# Side chains at the interface: a minibinder for a response regulatory domain

One tyrosine near the end of the target's chain lies within reach of two binder helices at once. It belongs to a response regulatory domain-containing protein from Rhodobacterales, paired here with a 94-residue minibinder.

Target sequence: MPVLIVESNPELGELWKRHLERLGMTVFRVETDTAAIHTLRERQVRIIVLNVVLKDGGAFAVADYANYRYPKMKVIFVSSSSFFTDGSIFTLAGNACAYLPSSTPPDDLAAMVEYHAARD

Starting binder: SSSERAVEALIEELVASEDRAVRTLGFLLKFHFPQVIEVARKAGGPTPEYLRFLRQFERDLRRILRGEGSIEEVYEKFIRFFIKLAKKALALSR

The predicted pose of the binder on its target:
Amino acid sequence: MPVLIVESNPELGELWKRHLERLGMTVFRVETDTAAIHTLRERQVRIIVLNVVLKDGGAFAVADYANYRYPKMKVIFVSSSSFFTDGSIFTLAGNACAYLPSSTPPDDLAAMVEYHAARD
Amino acid sequence: SSSERAVEALIEELVASEDRAVRTLGFLLKFHFPQVIEVARKAGGPTPEYLRFLRQFERDLRRILRGEGSIEEVYEKFIRFFIKLAKKALALSR
């Protein structure tokens, strides 16, 4: 089951990737919105794990692109608590299946990915 | 259950709040709580642990509506419990 991780922090992105791979998932990892969109064009991806704060600032562009081009693709947003409390959540794309705090332990993130992947 | 309906009513109060942070918590909970109800059924139905969580969660939400407590901590606790149920549902489906 192919998963795309979009996370600008390389250590955190690699940590998430390792936990998902232990569950037998195929994982692509990128750090920018541009790289994410290229990956979506070239690879089959079922679920995106998308940090809403990217160094390029383009997380919403990734979600919008995925929703427009691949309407069955699922997005799990990961965000800091301050993002959730400032109301920015209302601008997120309609293809979201979960909104997780960035403090979510990697094992718990992996469980949520597996849970949503098992749903039709 | 009556506990699930009580939580749903409190979520609607949060959504109606004039405080933007409280309202945001309300929308996040409104988005996820139907998923929690569904996964609780798949995780073996309404267990005593689940019902205890809901009662404590009601108290937490009432405190938020009074301007007390931490929105971030309440949401993190809720998400942790949702994930706990999801793990149980996954284990039972295998």
């Amino acid at each position: 089951m192919p998963v795309l991780i979009v996370e600008s922090n390389p250590e955190l992105g690699e940590l998430w990737k390792r936990h998902l791979e232990r569950l037998g998932m195929t994982v692509f990892r990128v750090e920018t919105d541009t790289a994410a969109i290229h990956t979506l064009r070239e690879r089959q991806v079922r679920i995106i794990v998308l940090n809403v704060v990217l160094k390029d600032g383009g997380a919403f562009a990734v979600a919008d692109y995925a929703n427009y081009r691949y309407p069955k693709m699922k997005v799990i947003f990961v965000s800091s608590s301050s993002f959730f409390t400032d109301g920015s959540i209302f601008t997120l794309a309609g293809n979201a299946c979960a909104y997780l705090p960035s403090s979510t332990p990697p094992d718990d993130l992996a469980a949520m990915v597996e849970y949503h992947a098992a749903r039709d | 259950s009556s506990s699930e309906r009580a939580v749903e009513a409190l979520i609607e109060e949060l959504v109606a709040s004039e405080d933007r942070a409280v309202r945001t918590l309300g929308f996040l909970l409104k988005f996820h709580f139907p998923q929690v109800i569904e996964v609780a059924r798949k995780a073996g139905g309404p267990t005593p642990e689940y019902l205890r969580f809901l009662r404590q969660f009601e108290r937490d939400l009432r405190r938020i509506l009074r301007g007390e407590g931490s929105i971030e901590e309440v949401y993190e606790k809720f998400i942790r419990f949702f994930i706990k149920l999801a793990k149980k549902a996954l284990a039972l489906s295998r």

That tyrosine is Y115. The binder's helices 2 and 4 also cover a target strand, A98 to P101, and a hydrophobic patch around F84. Every structure and outcome here is predicted, and none is measured. Each design mutates the baseline, the best binder so far, and is compared with it.

## Q35→H and E38→W

What happens when helix 2 takes on two rings, Q35→H and E38→W?

Result: The design comes out far behind in the prediction. The binder's Q35 hydrogen-bonds to the backbone of target C97, and E38 forms a salt bridge with target R119. The replacements give up these links and only graze target Y115. Lost polar pairing is a plausible cause, though this design cannot divide the blame.

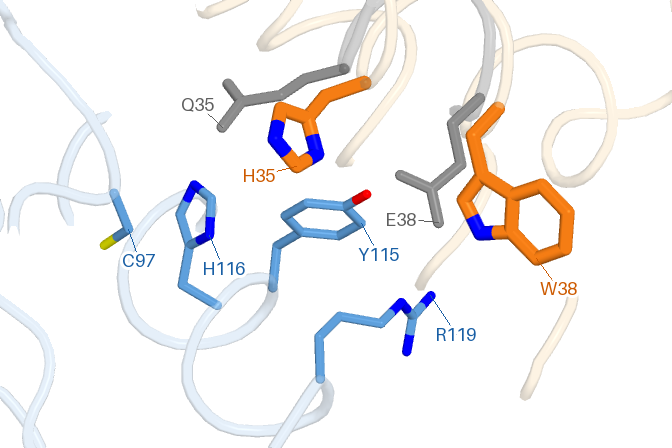
Q35→H and E38→W near target C97, Y115, H116 and R119, with old side chains gray, new ones orange and target residues blue. Dashes in these pictures mark polar contacts in a single prediction; the discussion ignores those that don't recur across predictions.

## F31→Y

How does an added hydroxyl on helix 2, F31→Y, fare?

Result: It comes out behind in the prediction. The new ring still rests on target C97 and Y99 and adds a hydrogen bond to the backbone of A96. However, binder R20 and Q35 lose their own bonds to the target's backbone, so accommodating the hydroxyl may cost more than it returns.

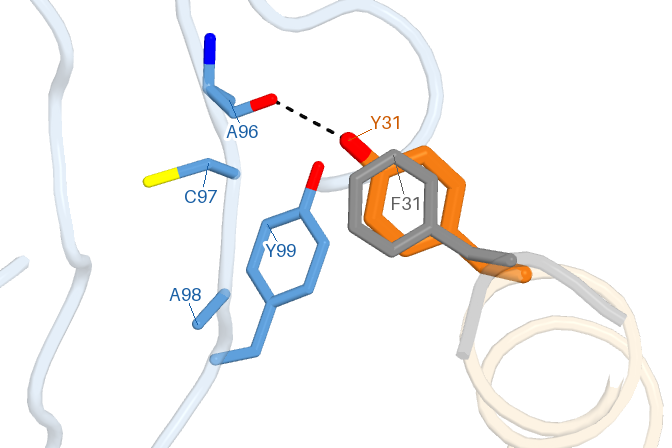
F31→Y beside target A96, C97 and Y99.

## E38→D and K87→W

What follows from E38→D on helix 2 together with K87→W on helix 4?

Result: The prediction puts the pair far behind. D38 keeps the salt bridge to target R119 and adds a hydrogen bond to Y115. W87 lies against target D107 and A111, but offers D108 a hydrogen bond where lysine offers a salt bridge. Binder A86 and L90 also lose touch with target Y115. A bulky, neutral ring may suit this acidic spot poorly, although its effect is not isolated.

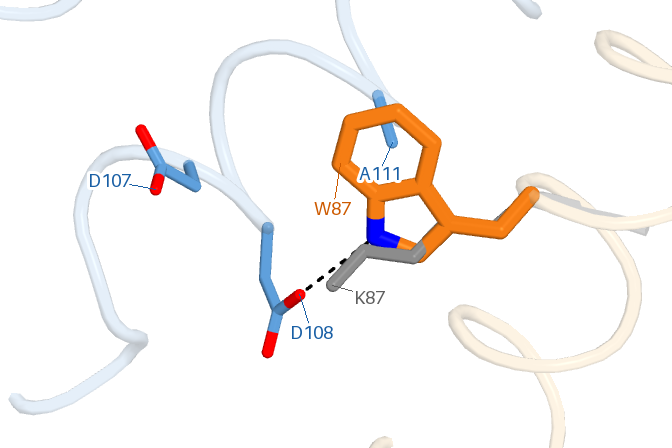
K87→W beside target D107, D108 and A111.

## E38→F

What if position 38 changes alone, through E38→F?

Result: This design comes out about level, and the baseline stays. The salt bridge to target R119 disappears, and the ring merely brushes Y115. That bridge therefore seems dispensable, which points suspicion toward Q35→H and K87→W in the earlier pairs.

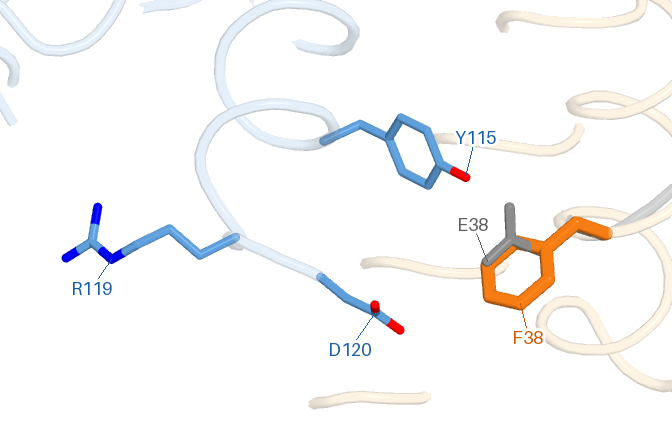
E38→F near target Y115, R119 and D120.

## V39→M

Does a longer hydrophobic side chain on helix 2, V39→M, make a difference?

Result: Methionine comes out behind in the prediction. Either residue sits against target Y115, but with methionine present, binder F82 loses its contact with that ring. The longer chain may disturb how the two helices share the tyrosine.

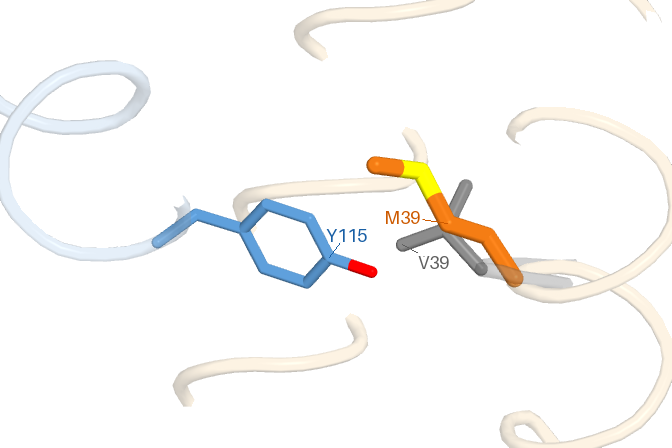
V39→M beside target Y115.

## R20→F and F31→W

How does helix 2 do with more aromatic surface, from R20→F and F31→W?

Result: In the prediction, it falls behind. F20 trades arginine's hydrogen bond to the backbone of target D86 for packing against F84, T85, G87 and F90. W31 leaves target C97 and Y99 for I89, L92 and A96. Moving away from the strand may outweigh the new packing, but neither mutation is tested alone.

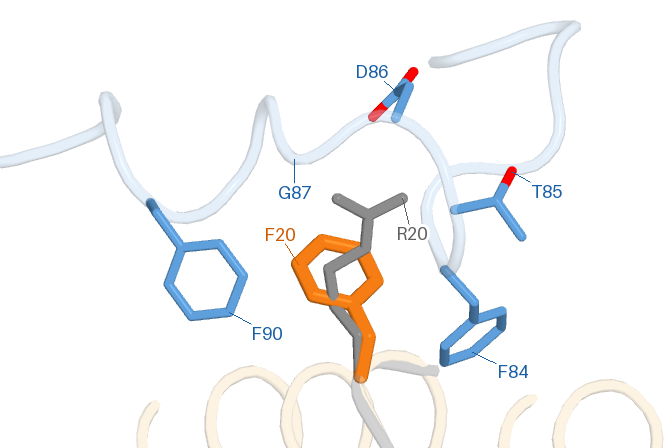
R20→F among target F84, T85, D86, G87 and F90.

## F27→M

What comes of exchanging a ring on helix 2 for a flexible chain, F27→M?

Result: The design comes out ahead in the prediction and becomes the baseline. Methionine meets target F90, as phenylalanine does. Elsewhere, binder Y75 gains contact with target F83, while binder R20 loses its backbone hydrogen bond. A pliable side chain may let the binder settle better on the aromatic patch.

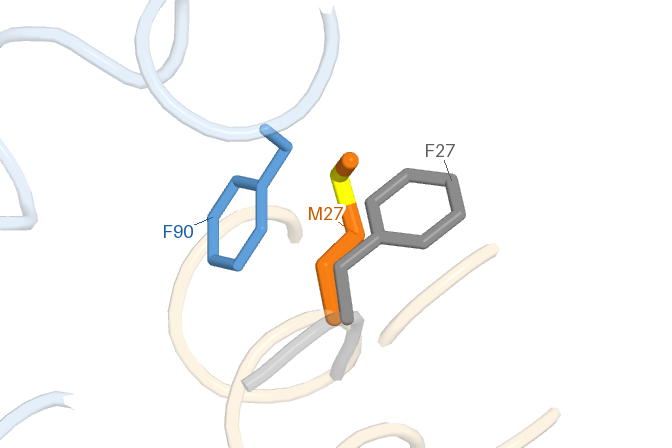
F27→M beside target F90.

## A6→R

With M27 carried forward, what does A6→R on helix 1 do?

Result: The two designs come out roughly even, so alanine stays. Neither residue makes lasting contact with the target, and the added charge is probably too remote to matter.

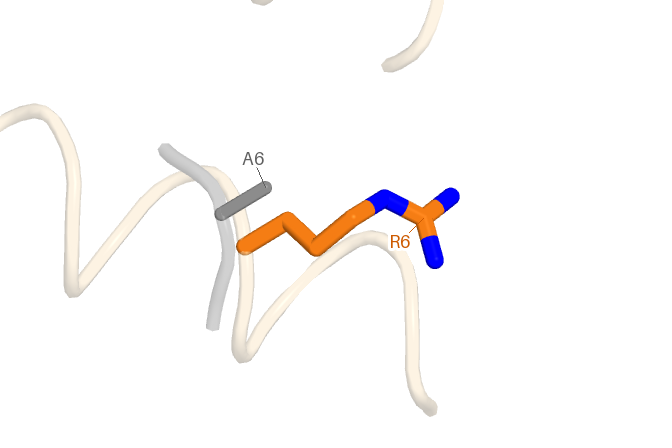
A6→R, with no target residue near enough to draw.

## L28→V

What is the effect of one carbon fewer on helix 2, L28→V?

Result: Valine lands far behind in the prediction. Leucine spans target F83, F84 and Y99, whereas valine reaches only F84. Target Y99 also loses its packing with binder F31 and its backbone hydrogen bond with binder H32. Leucine's reach appears to tie the aromatic patch to the strand and support its neighbours there.

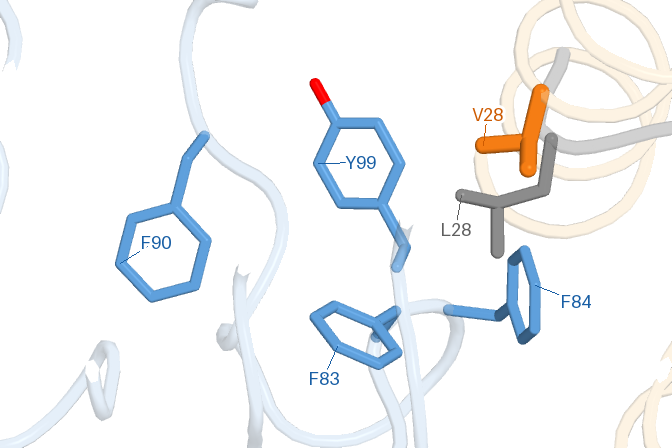
L28→V among target F83, F84, F90 and Y99.

## Y75→I and K87→I

Where do two isoleucines on helix 4, Y75→I and K87→I, leave the design?

Result: It comes out far behind, and the prediction cannot place the binder reliably. In the baseline, Y75 nestles among target F83, F84 and P101 and hydrogen-bonds to the backbone of Y99, while K87 pairs with target D108. An isoleucine side chain can supply neither hydrogen bond nor charge, so either mutation could be responsible.

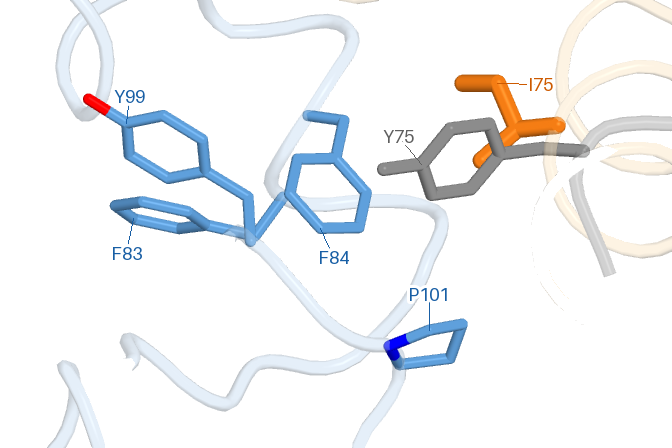
Y75→I with target F83, F84, Y99 and P101.

## L25→F and E72→D

What about L25→F on helix 2, combined with E72→D on helix 4?

Result: The prediction has them about level with the baseline, and neither is kept. Both positions still touch target F84. D72 adds a hydrogen bond to target S82, while binder I79 slips off target P101, so small gains and losses may cancel.

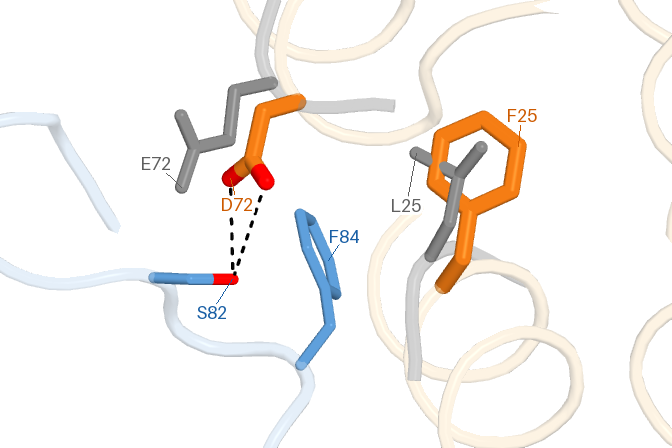
L25→F and E72→D beside target S82 and F84.

## E76→L

How does helix 4 respond when an acid turns hydrophobic, E76→L?

Result: This design comes out far behind in the prediction. Leucine touches target P101 just as glutamate does, so the local contact explains little. Farther off, binder L28 and Y75 lose target F83, and binder H32 stops packing against target Y99, suggesting a shift in how the binder sits.

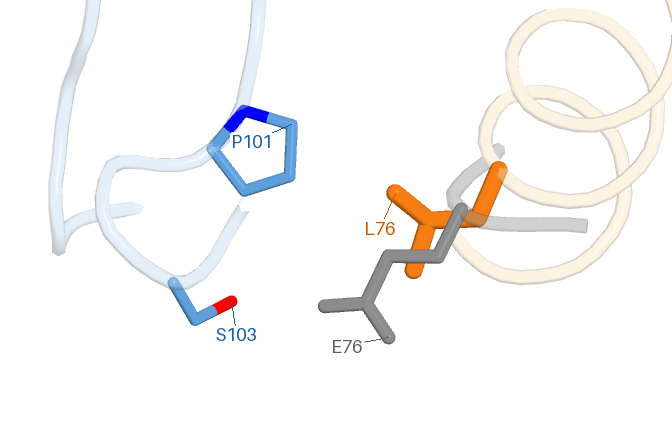
E76→L near target P101 and S103.

## V39→I and I83→W

What does extra bulk on both contacting helices, V39→I and I83→W, bring?

Result: The pair falls far behind in the prediction, with no dependable arrangement of the complex. In the baseline, V39 meets target Y115, and I83 lies against target D108 and M112. Tryptophan may be too large for that space, but the earlier enlargement at position 39 also trails, so V39→I may contribute.

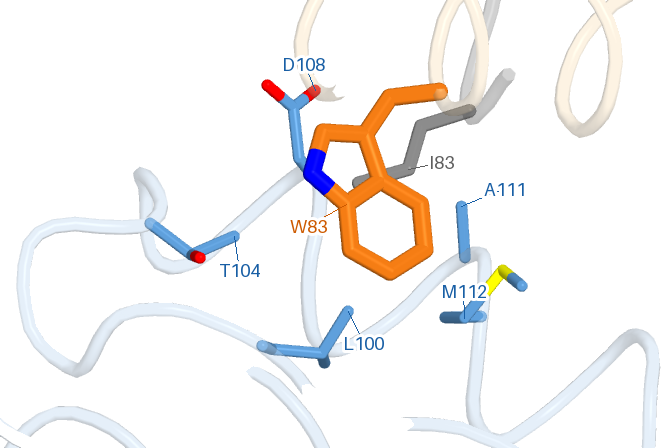
I83→W with target L100, T104, D108, A111 and M112.

## E76→I and F82→Y

How do E76→I and F82→Y, both on helix 4, compare with the baseline?

Result: Together they come out ahead in the prediction, and both carry forward. I76 keeps the contact with target P101. Y82 stays on target M112 and exchanges packing against Y115 for a hydrogen bond to H116. The hydroxyl may help, or isoleucine's branching may fit where leucine's does not; the pair leaves this open. Given E76→L, hydrophobicity alone at position 76 is an unlikely explanation.

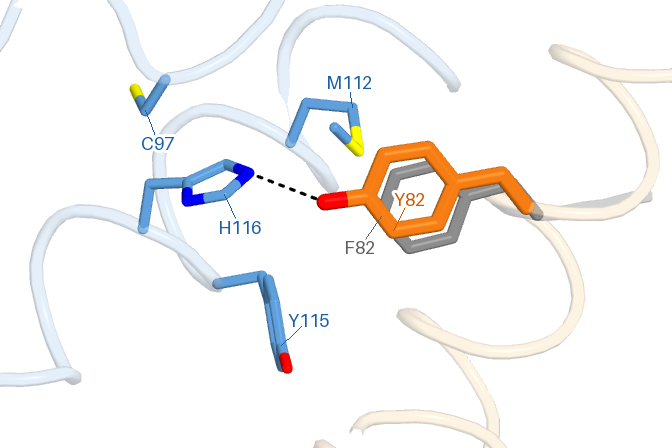
F82→Y among target C97, M112, Y115 and H116.

## L90→Y

On this new baseline, what happens with L90→Y near the end of helix 4?

Result: Tyrosine comes out behind in the prediction. It retains leucine's contacts with target E114 and Y115 and extends to A118, while the distant binder E72 loses a hydrogen bond to target S82. These contacts offer no clear reason for the setback.

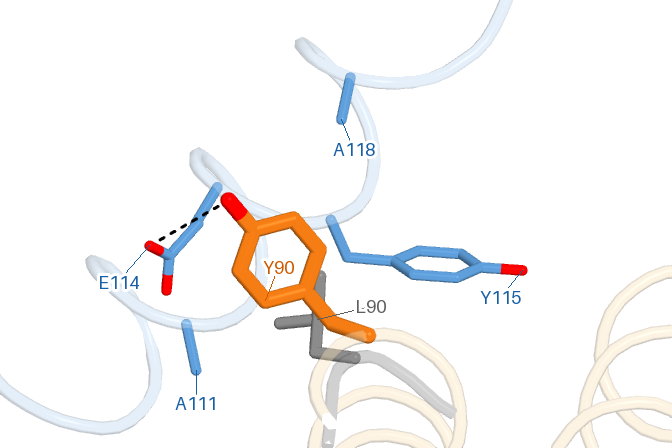
L90→Y beside target A111, E114, Y115 and A118.

## A86→Y and K87→E

What do the adjacent helix 4 mutations A86→Y and K87→E produce?

Result: The design ends up far behind in the prediction, and its position on the target is uncertain. The small A86 fits against target Y115, where another ring could crowd it. K87→E puts a negative charge where lysine pairs with target D108. Crowding and repulsion are both plausible, and they cannot be separated here.

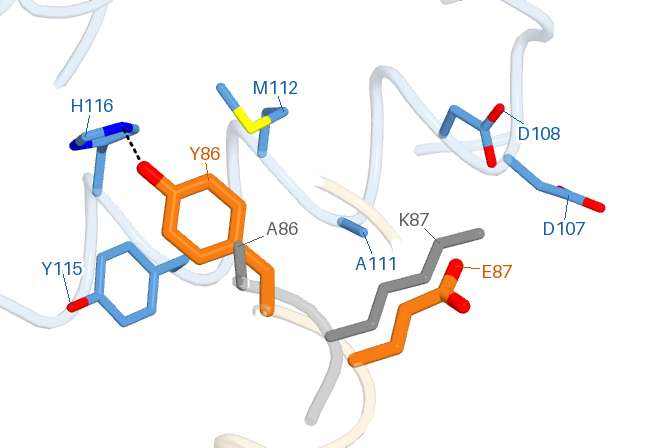
A86→Y and K87→E with target D107, D108, A111 and Y115.

## R20→K and A89→I

How do R20→K on helix 2 and A89→I on helix 4 play out?

Result: They come out about even with the baseline, which stands. Glancing contacts become closer ones, K20 with target G87 and I89 with target Y115. Meanwhile, binder E38 and E72 lose their polar links to target R119 and S82, perhaps offsetting the added packing.

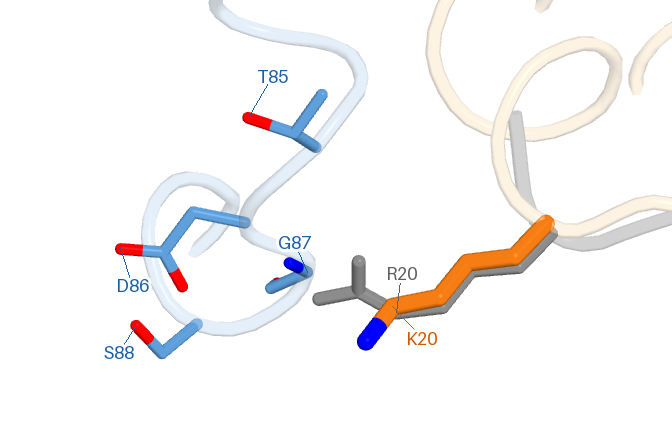
R20→K near target T85, D86, G87 and S88.

## K42→E and I83→A

What results from reversing a charge on helix 2, K42→E, while trimming helix 4 with I83→A?

Result: This pair comes out ahead in the prediction and becomes the baseline. K42 holds a positive charge near the likewise positive target R119. Glutamate instead forms a salt bridge there, taking over from binder E38, and both packs against and hydrogen-bonds to target Y115. A83 still touches target D108 and M112. Binder Q35 regains its bond to the backbone of target C97, and binder I76 and I79 reach target T104 and L100, respectively. Relieved repulsion and a closer fit may both contribute, but neither mutation is isolated.

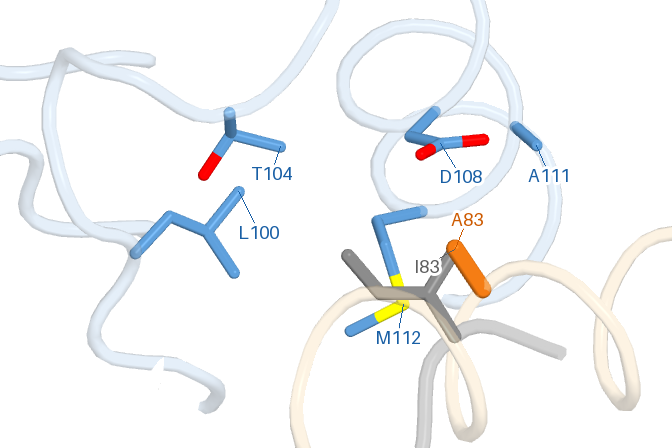
I83→A among target L100, T104, D108, A111 and M112.

## F27→M, K42→E, E76→I, F82→Y and I83→A together

The best design overall carries these five mutations. It comes out far ahead of the starting binder in the prediction, with a confidently modelled interface.

Final binder: SSSERAVEALIEELVASEDRAVRTLGMLLKFHFPQVIEVAREAGGPTPEYLRFLRQFERDLRRILRGEGSIEEVYIKFIRFYAKLAKKALALSR

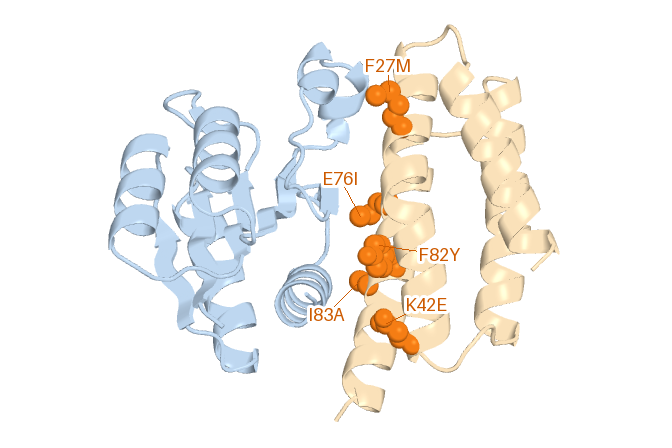
The whole final complex, with the target pale blue, the binder pale orange and side chains that differ from the start as orange spheres.

So what does this target want from a binder? Around its F83, F84 and F90, the predictions favor hydrophobic side chains of particular shapes: flexible methionine at binder position 27 and the reach of leucine at 28. Along the target's C97 to P101, the favored design packs with F31, I76 and I79, while H32, Q35 and Y75 hydrogen-bond to the target's backbone.

On the target's last helix and just beyond, the predictions favor complementary charges, with binder K87 facing target D108 and binder E42 facing target R119. They also favor Y82 bonding to target H116, alanines at 83 and 86, and V39 and L90 against target Y115. The evidence for binder positions 35, 42, 75, 82, 83, 86 and 87, and for isoleucine at 76, comes from paired mutations, while H32 and I79 are never varied. Positions 6 and 38 look more forgiving.

The predictions argue against shortening binder L28, placing leucine at 76, or enlarging positions 31, 39 and 90. With less certainty about the individual cause, they also disfavor large rings at 83 or 86, and giving up Q35, Y75 or the positive charge at 87.